Client: The target is an AcrIIA9 family Cas9 inhibitor from Anaerotignum: MGKIEDAIKKINTEIQKEPSNRYLALVGEHIIDNITSEAAAEKVLKEEKTLAKALGGIQNKASKQKTGNCAVIEDAVVYGWAREYFGLTANPQAPAEEAKKGVCVSLEDFL

The starting minibinder has 76 residues: QSLTLTASREKIGGKGENPLTILFSAKNEEELEKVIKAIEEILKEEEVEDAEEIIKNVREAAKKKPGKKFLVIQLN

Predicted complex (target, then binder):
Amino acid sequence: MGKIEDAIKKINTEIQKEPSNRYLALVGEHIIDNITSEAAAEKVLKEEKTLAKALGGIQNKASKQKTGNCAVIEDAVVYGWAREYFGLTANPQAPAEEAKKGVCVSLEDFL
Amino acid sequence: QSLTLTASREKIGGKGENPLTILFSAKNEEELEKVIKAIEEILKEEEVEDAEEIIKNVREAAKKKPGKKFLVIQLN
């Protein structure tokens, strides 16, 4: 409970620092949606991990797929790269865990 | 109803210029042409040199996966 709330607060704090940065907010909201366990929260809480650096990693990966000065990339791919940066590989749901009942942190409460 | 196109210069890590990033989607060819015109205007305002190539890539991506959301990320 506390680690998940702390991780969400960390990401939200970064979003609030640049409220006009909609790209950063979109990536951050995706990461928040993926803080569904204490293990995920611990990875997000690592001091060296920031949204700004995640965006830097996204840009590095995008540059390897460009044709010219721009890359056109599906948003789901960008979100996947952000998850990789934080170490939040997609799922699977922990077996038999009651995470849904615990409602560790409802993203709707933050929206 | 609302256009799903968003354009911004967003700071991405490190120092220097914020790269242009455009979010768009188009579910059919009529919507795609409106999106293309909007992106062209943004690229002109930002004085982007490779606008023609960017538009070509936008059109190809949207035709391949209609209705999907894409990011145009200016590099360099």

Where does it sit?

Consultant: Against the target's C70 to E74 strand and nearby helical residues, including Y23 and Q59. All structures and effects on binding here are computed, not measured.

Client: Binder K69, on strand 3, grazes target I73, E74 and D75. True or false: K69Y weakens binding.

Consultant: False; predicted binding barely shifts, so the parent, our best design so far, stays. Tyrosine rests on target V72, I73 and E74 without evident benefit.

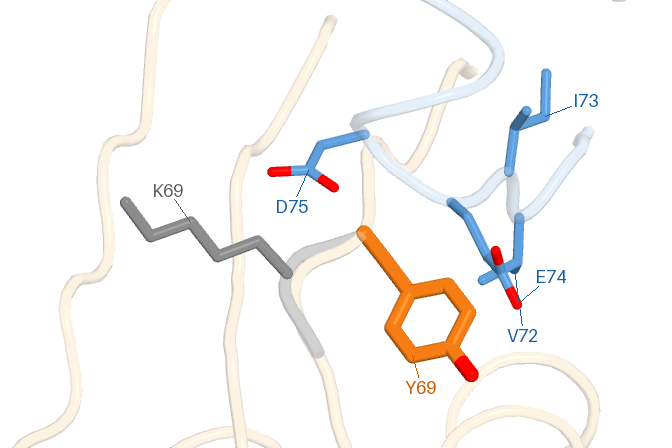
K69Y beside target V72 to D75, with the old side chain gray, the new orange and target residues blue. Throughout, dashed lines are the polar contacts of just the one model drawn; the discussion ignores those that don't recur across predictions.

Client: Binder E10 skims target N21 and L24, K69 skims I73 to D75, and Q74 skims Q59 and N69. True or false: E10N, K69H and Q74H together would outperform the parent.

Consultant: False, they are predicted to underperform. N10 meets target Y23, H69 bonds backbone to backbone with target D75, and H74 meets target N69 and C70. These contacts don't explain the loss.

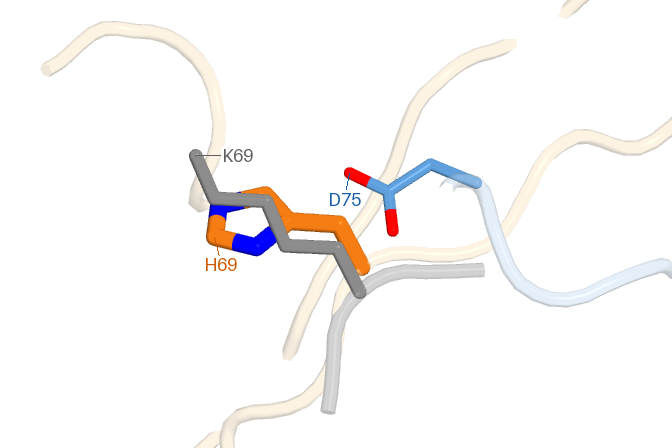
K69H beside target D75.

Client: T6 rests on target R22, N57 hydrogen-bonds to target T67's backbone, and I73 grazes target N69 and C70. Will binding be less tight after T6L, N57Y and I73V?

Consultant: Yes, far less in the prediction, with no reliable pose. Replacing N57 with a bulky ring may contribute, but no mutation is isolated.

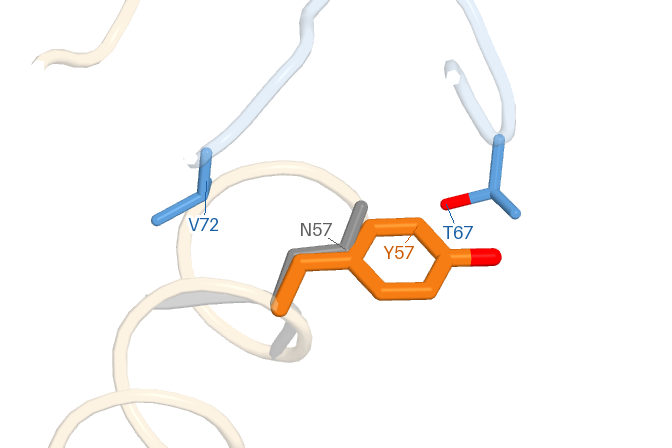
N57Y laid onto the parent's pose, with target T67 and V72.

Client: E53, on helix 2, brushes target T67 and G68. Would E53D make the complex more or less stable?

Consultant: About equally stable, as modelled, so the parent stays. The shorter acid has no lasting target contact, suggesting E53 contributes little.

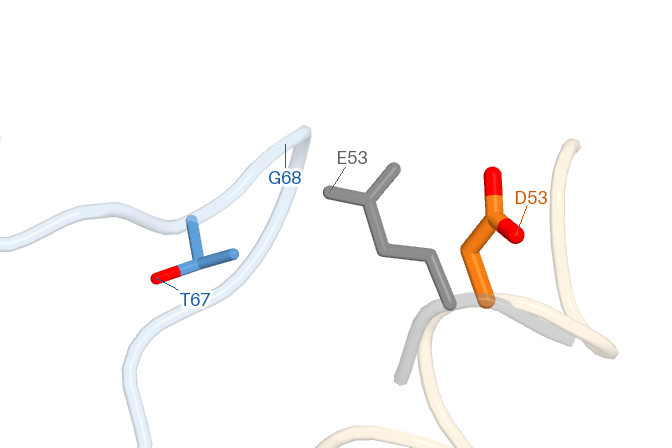
E53D near target T67 and G68.

Client: F70 grazes target V72, I73 and D75, while L75 has no steady partner. Would F70L with L75M hurt binding?

Consultant: Yes, it's predicted to hurt. L70 touches target V72 and E74, and M75 gains several partners, including target A62, K66 and N69. Losing the aromatic ring may outweigh those gains.

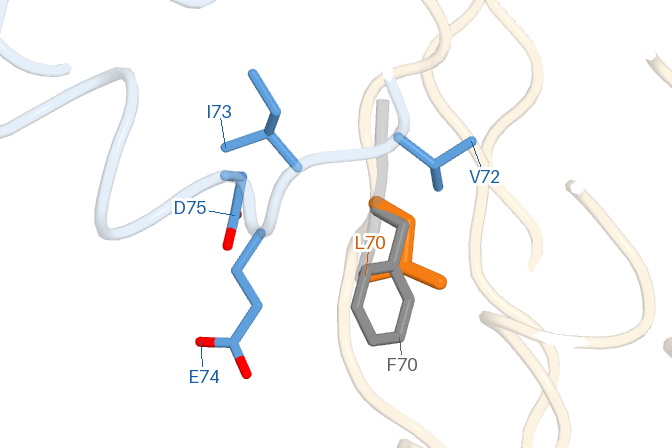
F70L beside target V72 to D75.

Client: Binder V72, on strand 3, only brushes target C70 and A71. V72Y: keep or toss?

Consultant: Keep; predicted binding improves, making this the parent. The ring nestles among target Y23, I58, A62, I73 and V78. The tyrosine also hydrogen-bonds to target Y23 and pairs backbones with target A71. Filling this largely hydrophobic pocket probably outweighs the loss of D50's bond to target N69.

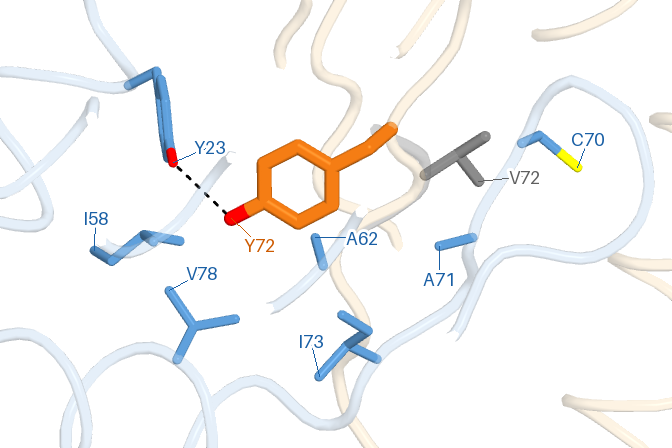
V72Y among target Y23, I58, A62, A71, I73 and V78.

Client: True or false: Y72F, removing the hydroxyl from that pocket residue, weakens binding.

Consultant: True, predicted binding becomes far weaker. Phenylalanine touches only target C70, and binder N57 and A61 lose contacts too. The hydroxyl probably helps seat a large ring in the pocket.

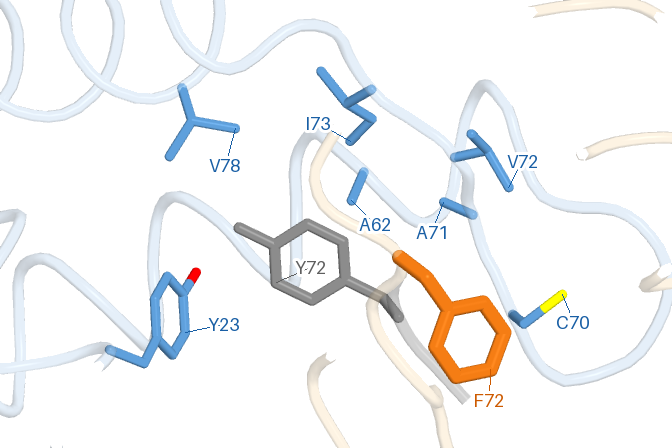
Y72F with target Y23, A62, C70 and I73.

Client: On strand 2, P19 rests on target Q59 and T21 on target Y23. True or false: P19Y with T21I would outperform the parent.

Consultant: True, it is predicted to, and both carry forward. Each keeps its partner, while Y72 reaches target Q59 and Q74 bonds to target K66, which L75 leaves. More nonpolar surface may improve packing, though neither mutation gets sole credit.

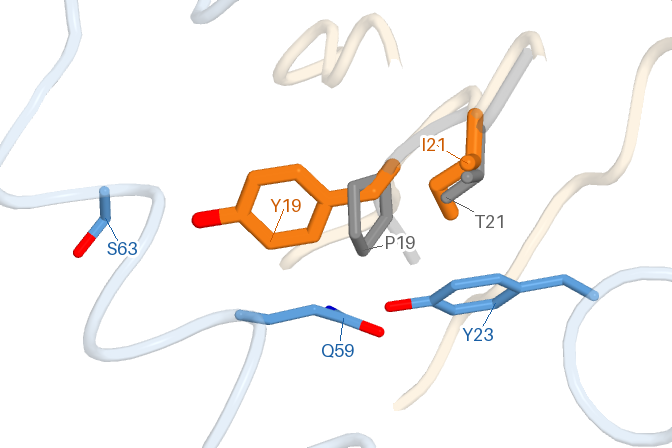
T21I and P19Y with target Y23, Q59 and S63.

Client: F24 touches target V72, and D50 grazes target N69. F70 now lies against target Y23, D75, V78 and Y79, pairing backbones with target I73. Will binding be less tight after F24W, D50A and F70P?

Consultant: Yes, far less by prediction, and no dependable pose emerges. Proline lacks the amide hydrogen used in strand pairing, making F70P the likeliest of the three causes.

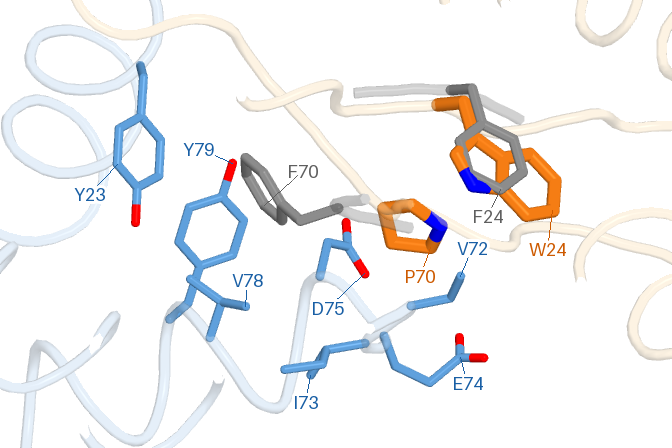
F70P and F24W laid onto the parent's pose, with target Y23, V72, I73 and Y79.

Client: A61 and K69 touch target V72, and K69 forms a salt bridge with target E74. With A61T and K69Y, is the complex more or less stable?

Consultant: About equally stable in the model; neither is kept. T61 retains its partner, and Y69 covers target V72 to E74. K65 takes over the salt bridge, perhaps compensating.

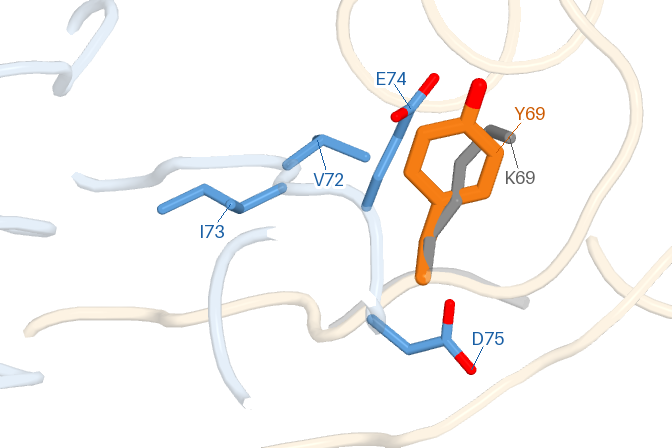
K69Y against target V72 to D75.

Client: K65 touches target E74, P66 skims it, and F70 sits as before. Would K65H, P66K and F70I hurt binding?

Consultant: Yes, they're expected to. H65 and K66 contact target E74 much as their predecessors do. I70 keeps the backbone bond but loses target Y79, again suggesting that the ring fits better.

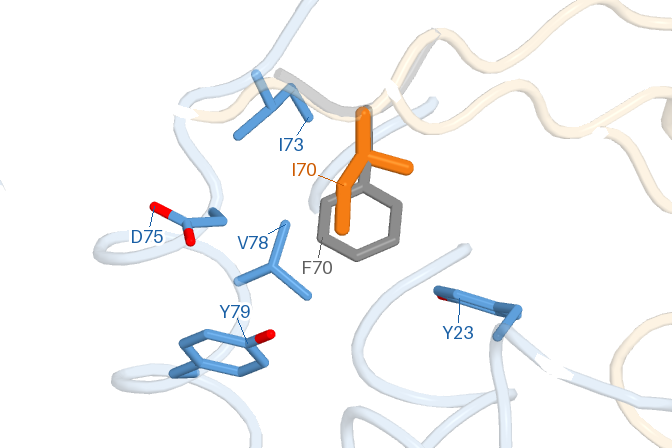
F70I with target Y23, I73, D75, V78 and Y79.

Client: I21 leans on target Y23, and Y72 fills the pocket. Reverting with I21T and Y72V: keep or toss?

Consultant: Toss; predicted binding worsens. T21 still meets target Y23. Valine keeps the backbone bond to target A71 but packs only against target A62, so the emptied pocket probably matters.

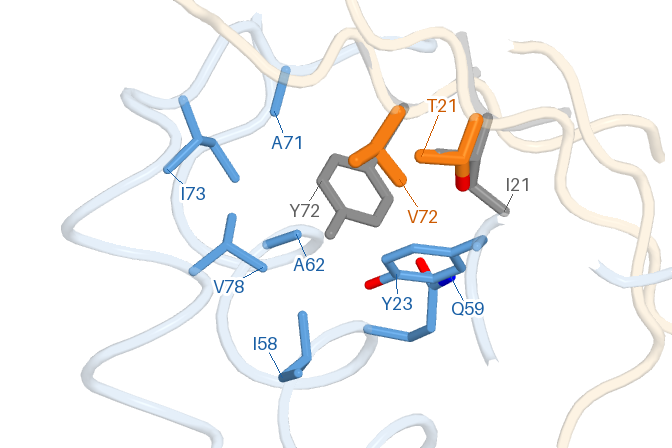
Y72V and I21T with target Y23, I58, A62 and A71.

Client: V48 has no regular target contact, and L71 touches target C70. True or false: V48I with L71P weakens binding.

Consultant: True, predicted binding falls sharply, leaving no trustworthy pose. Proline between F70 and Y72 probably distorts the strand that pairs with the target, though V48I isn't separately assessed.

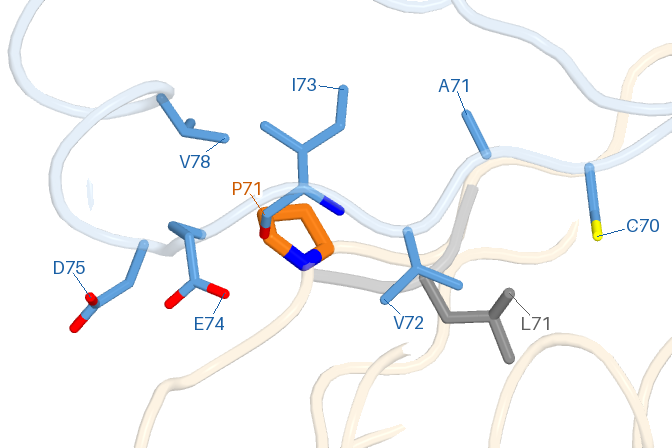
L71P laid onto the parent's pose, with target C70 to D75 and V78.

Client: N57 rests on target T67 and C70, and K65 on target E74. True or false: N57D with K65I would outperform the parent.

Consultant: False, they're predicted to tie, so the parent stays. D57 keeps target C70 and I65 keeps target E74. K69's salt bridge and F24's contact with target V72 disappear, suggesting neither is essential.

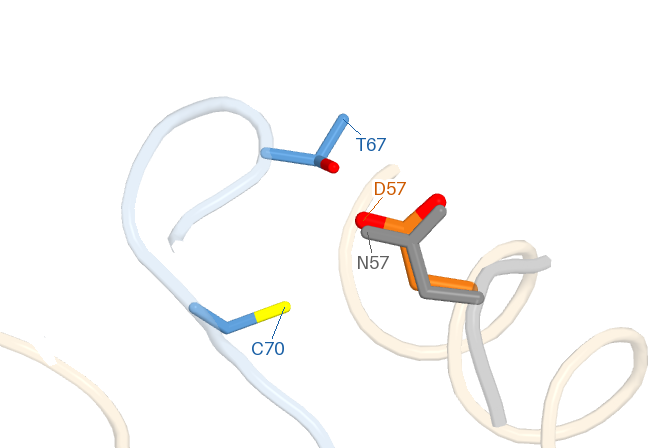
N57D near target T67 and C70.

Client: I21 lies against target Y23. Will binding be less tight after I21Y?

Consultant: Yes, less tight as computed. Tyrosine keeps that partner and hydrogen-bonds to target Q59, but Y72 loses its contact with that glutamine. The larger side chain may crowd the pocket's rim.

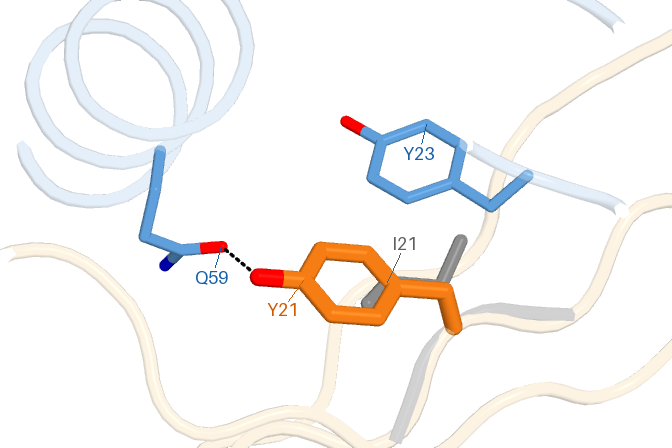
I21Y with target Y23 and Q59.

Client: L23 grazes target L26, D50 grazes target N69, and K69 touches target V72 and bridges to target E74. With L23Y, D50N and K69H, is the complex more or less stable?

Consultant: More stable by prediction, so this becomes the parent. Binder Y23 and F70 both reach target L26, N50 hydrogen-bonds to target N69, and H69 covers target V72 to E74. K65 supplies the salt bridge. Fuller packing may explain the gain, but the credit can't be divided.

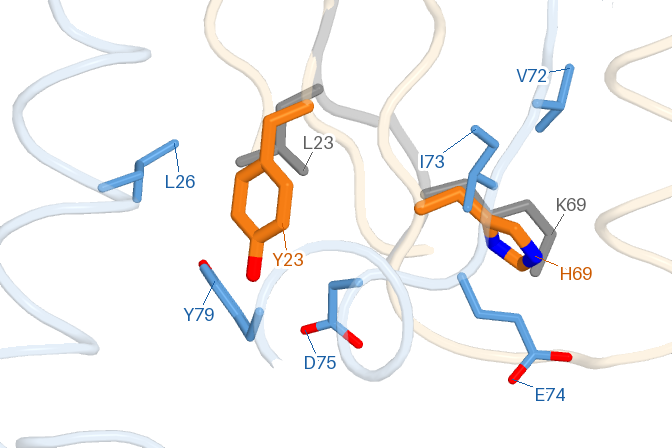
K69H and L23Y with target L26, V72 to D75 and Y79.

Client: E10 bonds to target N21, touches target Y23 and sits near the like-charged target E18. H69 covers target V72 to E74. Would E10H with H69Y hurt binding?

Consultant: No, no real effect is predicted, and neither is kept. H10 meets target Y23 and L55, while Y69 keeps histidine's partners. Relief of charge repulsion may offset the lost hydrogen bond.

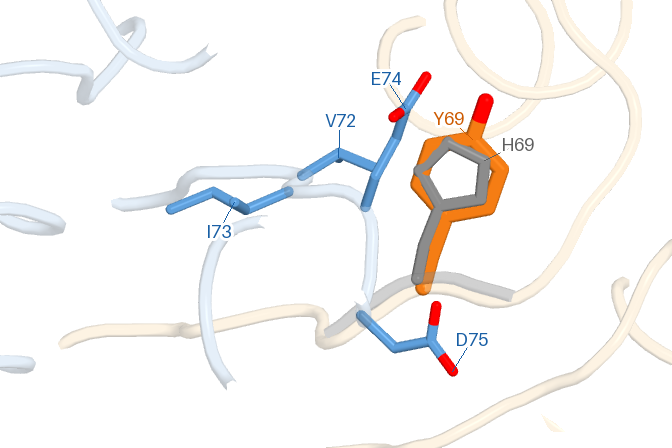
H69Y beside target V72 to D75.

Client: Which design is best overall?

Consultant: The one from round 16, carrying P19Y, T21I, L23Y, D50N, K69H and V72Y. It has a confidently modelled interface and is predicted to bind far better than the start: QSLTLTASREKIGGKGENYLIIYFSAKNEEELEKVIKAIEEILKEEEVENAEEIIKNVREAAKKKPGKHFLYIQLN

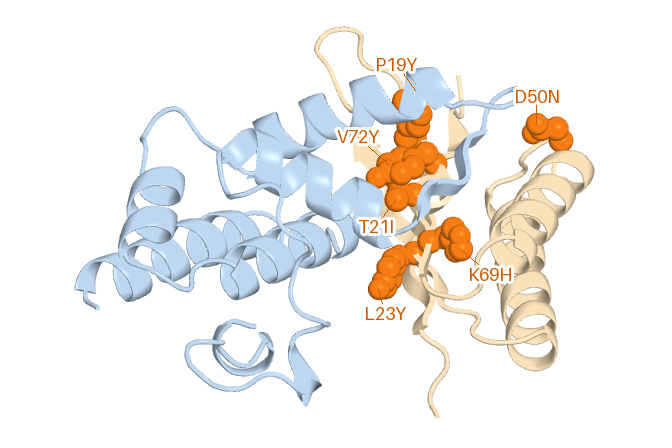
The final complex, with the target pale blue, the binder pale orange and changed side chains as orange spheres.

Client: What does this target want from a binder?

Consultant: The predictions favor pairing binder strand 3 with the target's backbone from N69 to D75. Tyrosine at binder 72 fills the pocket and bonds to target Y23, while phenylalanine at 70 covers target L26, V78 and Y79. Isoleucine at 21, tyrosines at 19 and 23, and asparagine at 50 have support only in combinations. Position 69 accepts lysine, histidine or tyrosine. The predictions argue against phenylalanine at 72 and tyrosine at 21 and, from combined mutations, against aliphatic replacements at 70 and proline in the pairing strand.